Student: The target is a helix-turn-helix transcriptional regulator from Mucilaginibacter.

Target sequence: MANHKKAEFAATDQDLSMVAKALSHPARIAIMRILAQHKHFTCGEIVEILPLAQPTVSHHLKELMDARLITVAIDGKKSLYDVNWPTWNRYTAQFENMLSAINNAEQKVG

Starting nanobody, numbered sequentially: QVQLVESGGGVVQAGGSLRLSCAASGSNIFPLTLAWYRQAPGNVRRLVAAIDLVIGKTNYEDSVRGRFTISRDNAENTVSLQMNSLKPEDTAIYYCNVETLNLSRGKKENSWGQGTQVTVSS

Modelled complex:
Amino acid sequence: MANHKKAEFAATDQDLSMVAKALSHPARIAIMRILAQHKHFTCGEIVEILPLAQPTVSHHLKELMDARLITVAIDGKKSLYDVNWPTWNRYTAQFENMLSAINNAEQKVG
Amino acid sequence: QVQLVESGGGVVQAGGSLRLSCAASGSNIFPLTLAWYRQAPGNVRRLVAAIDLVIGKTNYEDSVRGRFTISRDNAENTVSLQMNSLKPEDTAIYYCNVETLNLSRGKKENSWGQGTQVTVSS
């Protein structure tokens, strides 16, 4: 049911909605800030940084991966997480365009 | 290797204010906690205030709560301690301490500043 309604909207609105949902938890915002500061974090390093148990961190990493905001690479037994910069840059450009359009409409309505 | 730059100490009258600053830098480190400690003559060094640099949680010694405020400038990775309503018993050497995760070694490490004198005259 929700998927049928979602498909009736513009692709850019669907992308922005997916990103907003992925970032709707403060832990996921914090993880994005952590990953932006250095490359190739392991889940264990993120657990050392955040006051969260490993299963909780793993859950949040999965949510961010599903939204394509981060990538994972396998190095032996360890998973290395990084920001998906191409996708992040595309999403922030789309978000800036939406905000500009809304701000411009304010001036015209006034 | 973490480098710490402290500033802001001095002499002030009771009831006055001072602002201490600490900046941490280094390669391949992830800062976790920045704290201010103080040591009066003949006493041990003890915690005054701390801030978690990731989630922003603060902690204060009871005797300074409500008078001192620890805060972070996220853009500069600088932490300040605003000290208001100063008392003679606040006289001490104040030390910046930063706990970091060393990304090359995979270990948490602590680094200390050289200290700055705060003197509160009555």

Tutor: All structures and binding effects here are computed, and none has been tested experimentally.

Student: What does Leu32→Ile/Gly106→Ser/Lys108→Arg do to the nanobody?

Tutor: Predicted binding is reduced. Neither version settles into a reliable pose, so contacts cannot explain it.

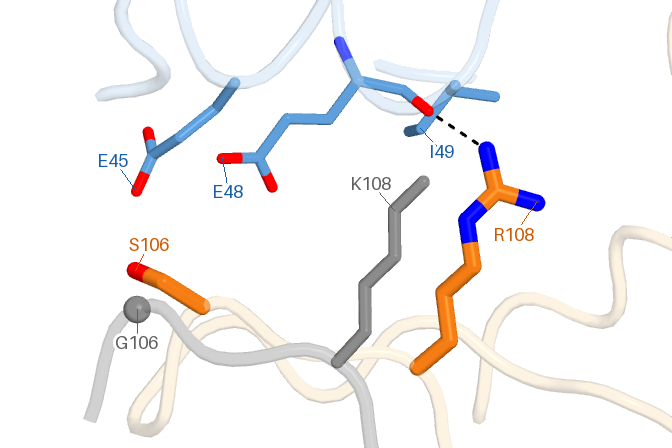
Binder Lys108→Arg and Gly106→Ser are shown with old side chains in gray, new ones in orange, and target Glu45, Glu48 and Ile49 in blue. Dashes in these pictures mark polar contacts in a single prediction; some don't hold up in repeat predictions, and the text doesn't count them.

Student: And Leu32→Ile/Leu103→Phe?

Tutor: Predicted binding is reduced again, with the placement still uncertain. The starting design remains the parent sequence.

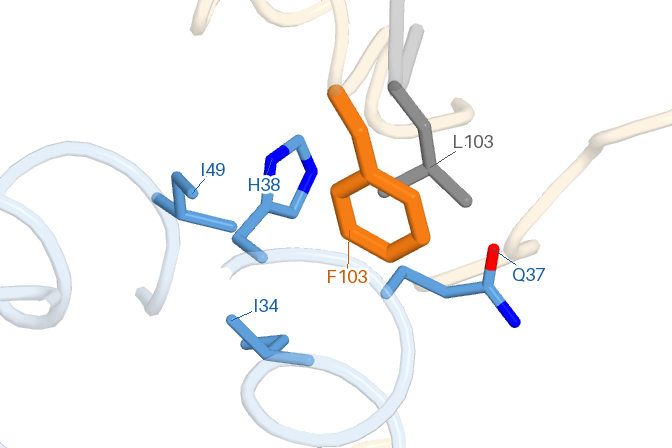
Leu103→Phe appears with target Ile34, Gln37, His38 and Ile49, the old binder overlaid on the new pose.

Student: What about Gly56→Leu/Thr100→Val/Lys108→Arg?

Tutor: This improves predicted binding and becomes the parent sequence. A credible pose emerges: CDR2's Leu56 rests against target Arg33, while CDR3's Arg108 hydrogen-bonds to the backbone of target Glu48 and Ile49, a good use of arginine's multiple donors. Val100 makes no consistent contact. No single mutation can take the credit.

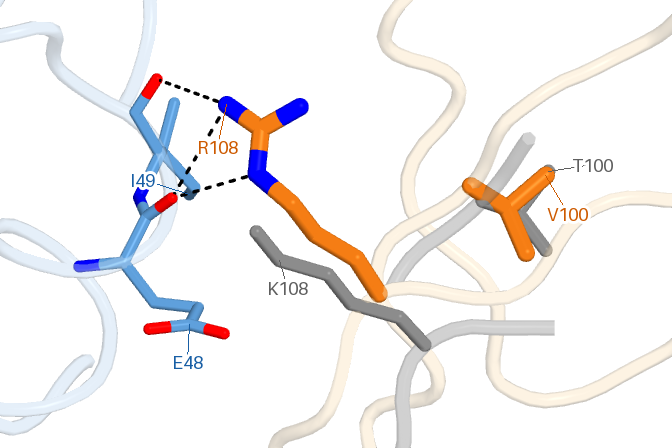
Lys108→Arg and Thr100→Val are shown with target Glu48 and Ile49.

Student: Leu103→Phe alone?

Tutor: Predicted binding is improved, so it stays. In CDR3, leucine reached only target His38; phenylalanine also meets Phe41 and Glu45. Its broad ring probably suits those aromatic neighbors, now that the binder has a defined pose.

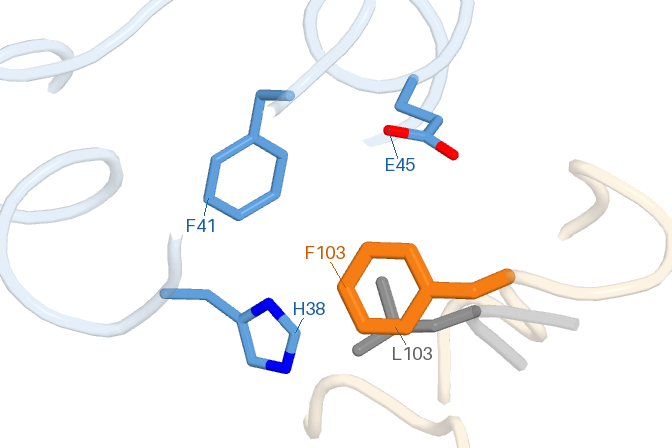
Leu103→Phe is shown beside target His38, Phe41 and Glu45.

Student: Leu32→Ile alone?

Tutor: It leaves predicted binding essentially unchanged and is dropped. Either isomer at this CDR1 position lies against target Ile49. Binder Ile55 gains packing with target Pro51, without evident benefit.

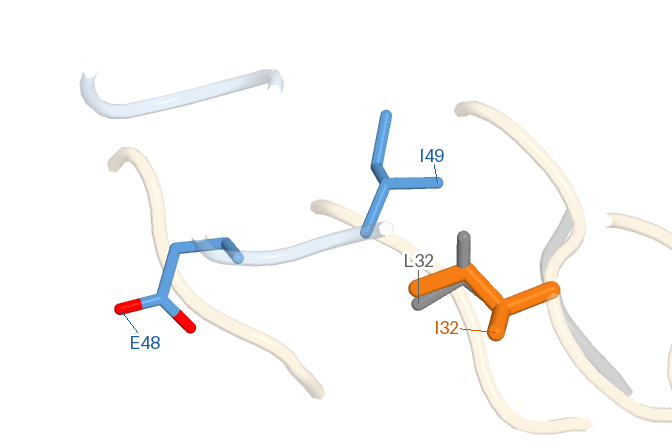
Leu32→Ile is shown near target Glu48 and Ile49.

Student: How does Ile55→Leu fare?

Tutor: Predicted binding is improved, giving a new parent sequence. In CDR2, isoleucine only grazed target Arg33 and Pro51, whereas leucine sits against Pro51. Branching farther from the backbone may fit that nonpolar ring better.

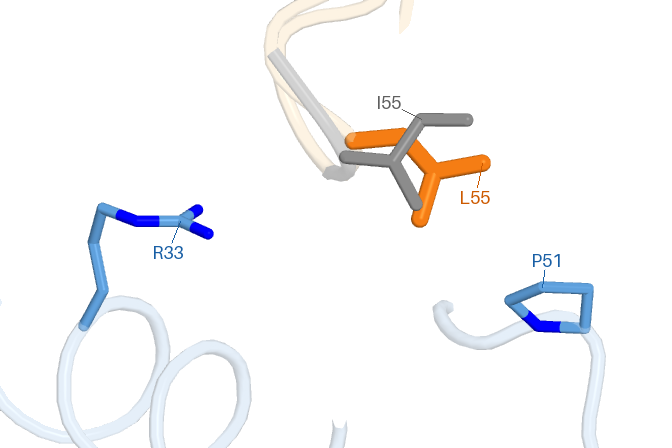
Ile55→Leu is shown with target Arg33 and Pro51.

Student: Next, Phe30→Glu/Leu53→Met/Leu101→Phe?

Tutor: Predicted binding is sharply reduced, and the pose becomes unreliable. CDR1's Phe30 had contacted target Ile34, Gln37, His38, Phe41 and Ile49, while CDR3's Leu101 covered Glu45, Glu48 and Ile49. CDR2's Leu53 merely brushed Arg33. Charge in Phe30's largely nonpolar site is a plausible culprit, though the others may contribute.

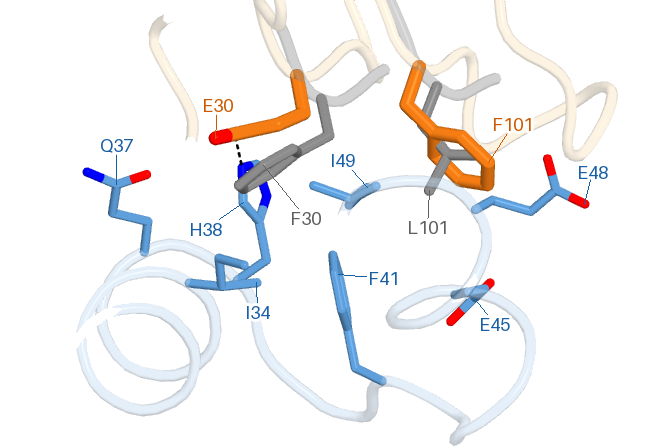
Phe30→Glu and Leu101→Phe are shown with target Ile34, Gln37, His38, Phe41, Glu45, Glu48 and Ile49.

Student: What happens with Phe103→Trp?

Tutor: Predicted binding is reduced, so phenylalanine stays. Tryptophan touches the same target residues, His38, Phe41 and Glu45. Target Glu48 loses binder Leu101 but gains a salt bridge with Lys107 and further contact with Arg108. The larger ring may disturb the loop, but the contacts offer no clear explanation.

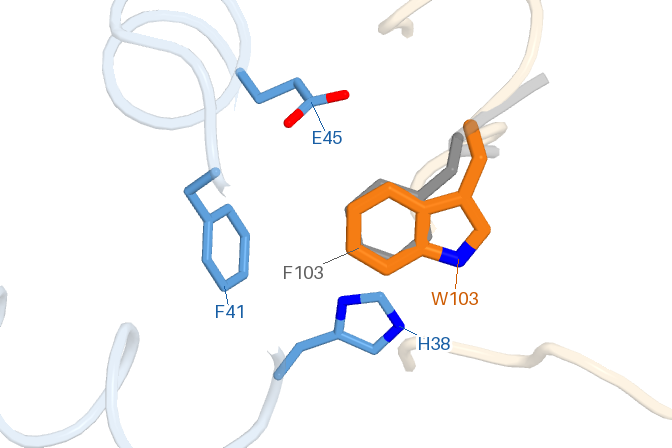
Phe103→Trp is shown against target His38, Phe41 and Glu45.

Student: And Leu32→Ile/Glu99→Val/Gly106→Gln?

Tutor: Predicted binding is about the same, so none is kept. In CDR3, Gly106 skimmed target Glu48; glutamine instead packs and hydrogen-bonds with Glu45. Binder Arg108 gains packing with Glu48 but loses its bond to Ile49's backbone. Position 32 still meets Ile49, and position 99 stays uninvolved.

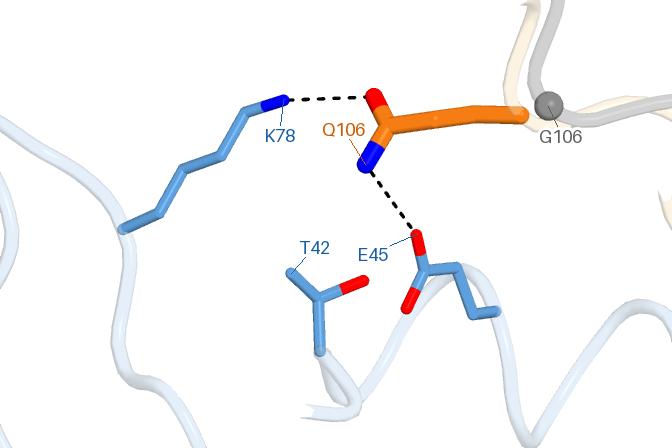
Gly106→Gln is shown with target Thr42, Glu45 and Lys78.

Student: What about Asn28→Gly/Gly106→Ser?

Tutor: The parent sequence stands, with predicted binding unchanged. Serine also touches and hydrogen-bonds to target Glu45, while CDR1's position 28 has no lasting contact either way. An exposed hydrogen bond may only replace one made with water.

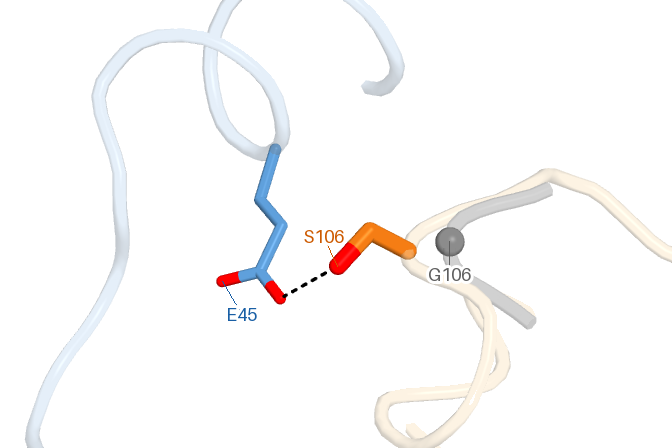
Gly106→Ser is shown beside target Glu45.

Student: And Lys57→Thr/Gly106→Ser?

Tutor: Predicted binding holds level, and neither is adopted. Ser106 again bonds to target Glu45, and binder Lys107 forms a salt bridge with Glu48. Neither residue at CDR2's position 57 engages the target steadily.

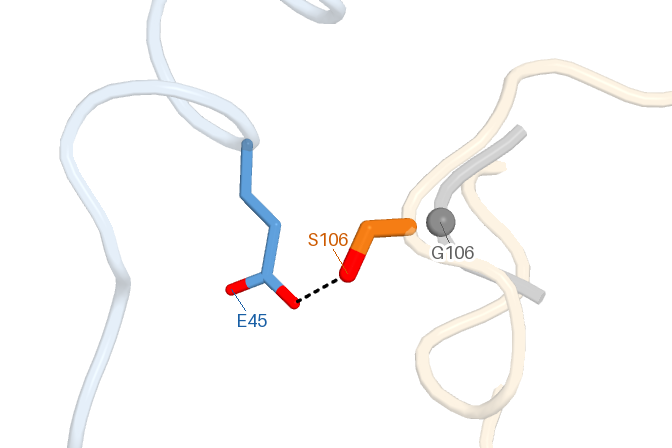
Gly106→Ser is drawn with target Glu45.

Student: What does Val54→Tyr/Phe103→Ser do?

Tutor: It greatly reduces predicted binding, leaving no dependable pose. CDR2's Val54 had lain against target Ile49, its backbone bonded to Arg33. Tyrosine may crowd that spot, and serine cannot replace Phe103's coverage of target His38, Phe41 and Glu45. Either or both could be responsible.

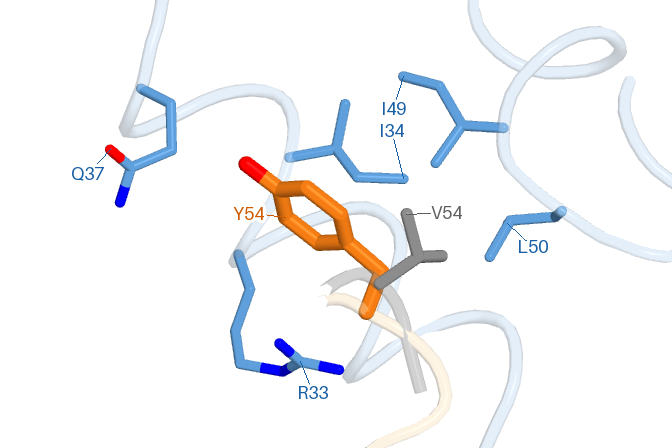
Val54→Tyr is shown among target Arg33, Ile34, Gln37, Ile49 and Leu50.

Student: Leu32→Ile on the current parent sequence?

Tutor: Predicted binding is unchanged, so leucine remains. Both contact target Ile49. Binder Phe30 loses target His38, and Arg108 trades its bond to Ile49's backbone for packing with Glu48.

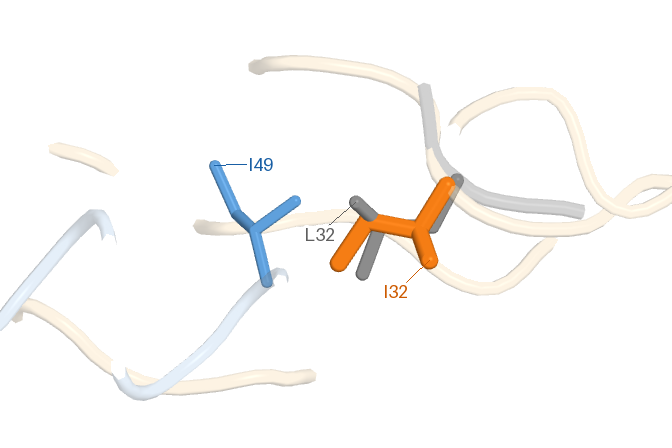
Leu32→Ile is shown beside target Ile49.

Student: And Phe30→Arg?

Tutor: Predicted binding is severely reduced, and the pose is no longer trustworthy. This isolates the ring that spanned target Ile34, Gln37, His38, Phe41 and Ile49. Together with the glutamate round, it suggests this site favors a hydrophobic ring over either charge.

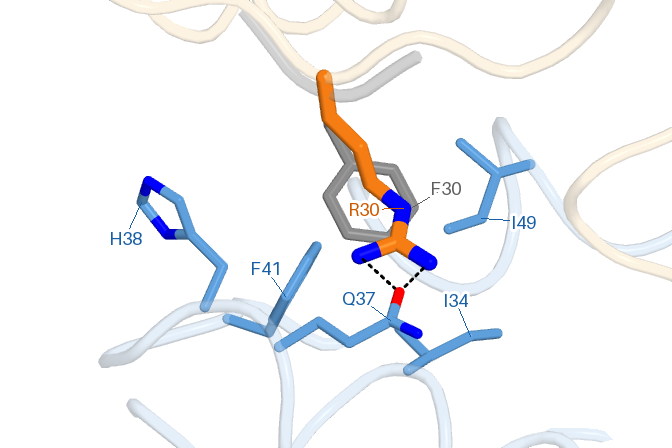
Phe30→Arg is shown with target Ile34, Gln37, His38, Phe41 and Ile49.

Student: What about Leu32→Ile/Asp52→Asn/Gly106→Ser?

Tutor: Predicted binding is improved, and all three are kept. Ile32 retains target Ile49, Ser106 bonds to Glu45, and binder Val54 gains Ile34 and Leu50. Phe30 loses target His38, and Arg108 its bond to Ile49. CDR2's position 52 has no stable contact before or after. The other two mutations looked neutral earlier, so removing Asp52's charge may help indirectly, but it is never tried alone.

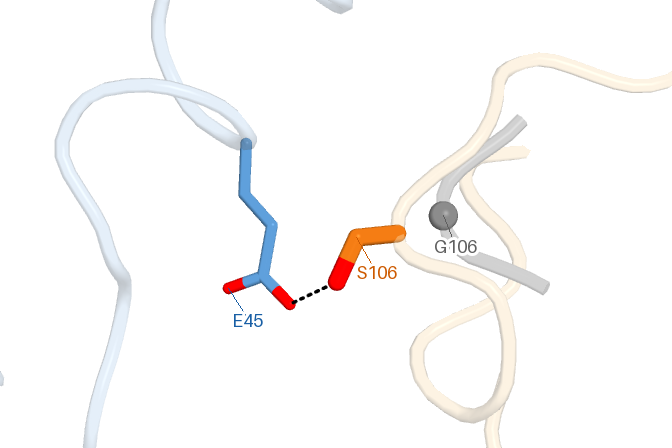
Gly106→Ser is shown next to target Glu45.

Student: How about Val54→Gln/Asn110→Glu?

Tutor: The pair improves predicted binding and joins the parent sequence. Gln54 keeps the backbone bond to target Arg33 and contact with Ile34, exchanges Leu50 for Ile49, and hydrogen-bonds to Gln37. A slender chain with a polar tip plausibly suits this mixed surface, though CDR3's position 110, without steady contacts, could contribute too. Binder Phe30 regains target His38 and Arg108 its Ile49 bond, while Phe103 loses Glu45.

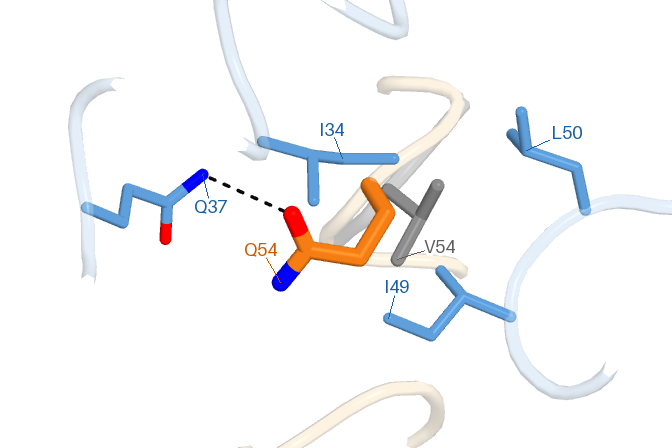
Val54→Gln is shown with target Ile34, Gln37, Ile49 and Leu50.

Student: And Lys57→Thr alone?

Tutor: Predicted binding is effectively unchanged, consistent with neither residue holding the target. Lysine stays.

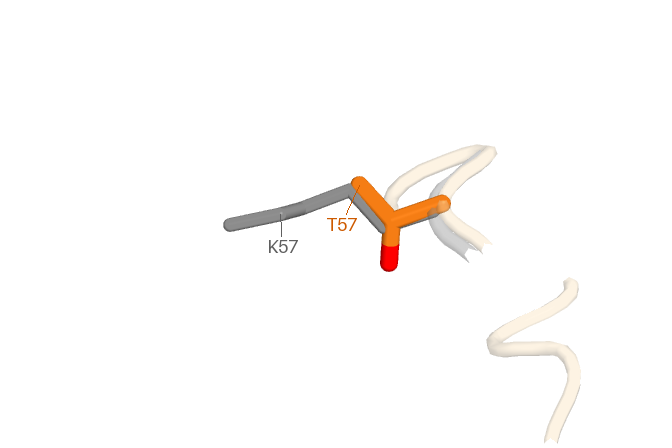
Lys57→Thr is shown with no target residue close enough to draw.

Student: Which design comes out best?

Tutor: The parent sequence reached with Val54→Gln/Asn110→Glu. Its predicted binding is greatly improved over the start, and its interface is confidently modeled.

Final sequence: QVQLVESGGGVVQAGGSLRLSCAASGSNIFPITLAWYRQAPGNVRRLVAAINLQLLKTNYEDSVRGRFTISRDNAENTVSLQMNSLKPEDTAIYYCNVEVLNFSRSKREESWGQGTQVTVSS

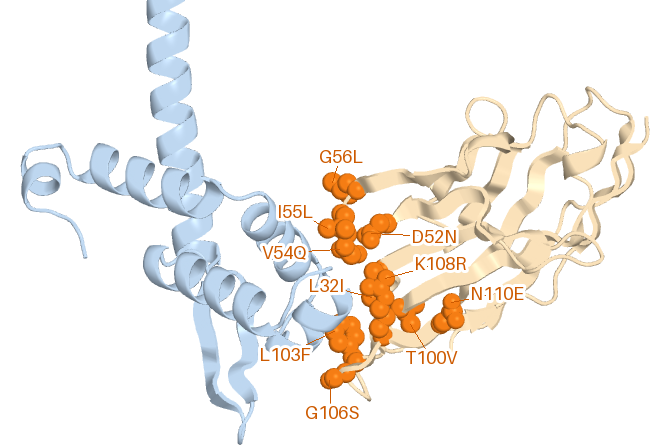
The final complex shows the target in pale blue and the binder in pale orange, with side chains that differ from the start as orange spheres.

Student: What does this target want from a binder?

Tutor: The predictions favor hydrophobic coverage of the helical surface around target Ile34 and Ile49, extending to His38 and Phe41. Binder Phe30 anchors it, Phe103 adds a ring against His38 and Phe41, and Leu101 and either aliphatic isomer at 32 cover Ile49. In CDR2, leucines at 55 and 56 meet target Pro51 and Arg33.

Hydrogen bonds line the edges: binder Gln54 with target Arg33 and Gln37, Arg108 with the Glu48 and Ile49 backbone, and Ser106 with Glu45, although extra polar contacts often bring no predicted gain.

The predictions argue against charge at binder position 30 and tryptophan at 103. Tyr54, Ser103, Met53 and Phe101 also warrant caution, though each appears only in a combination.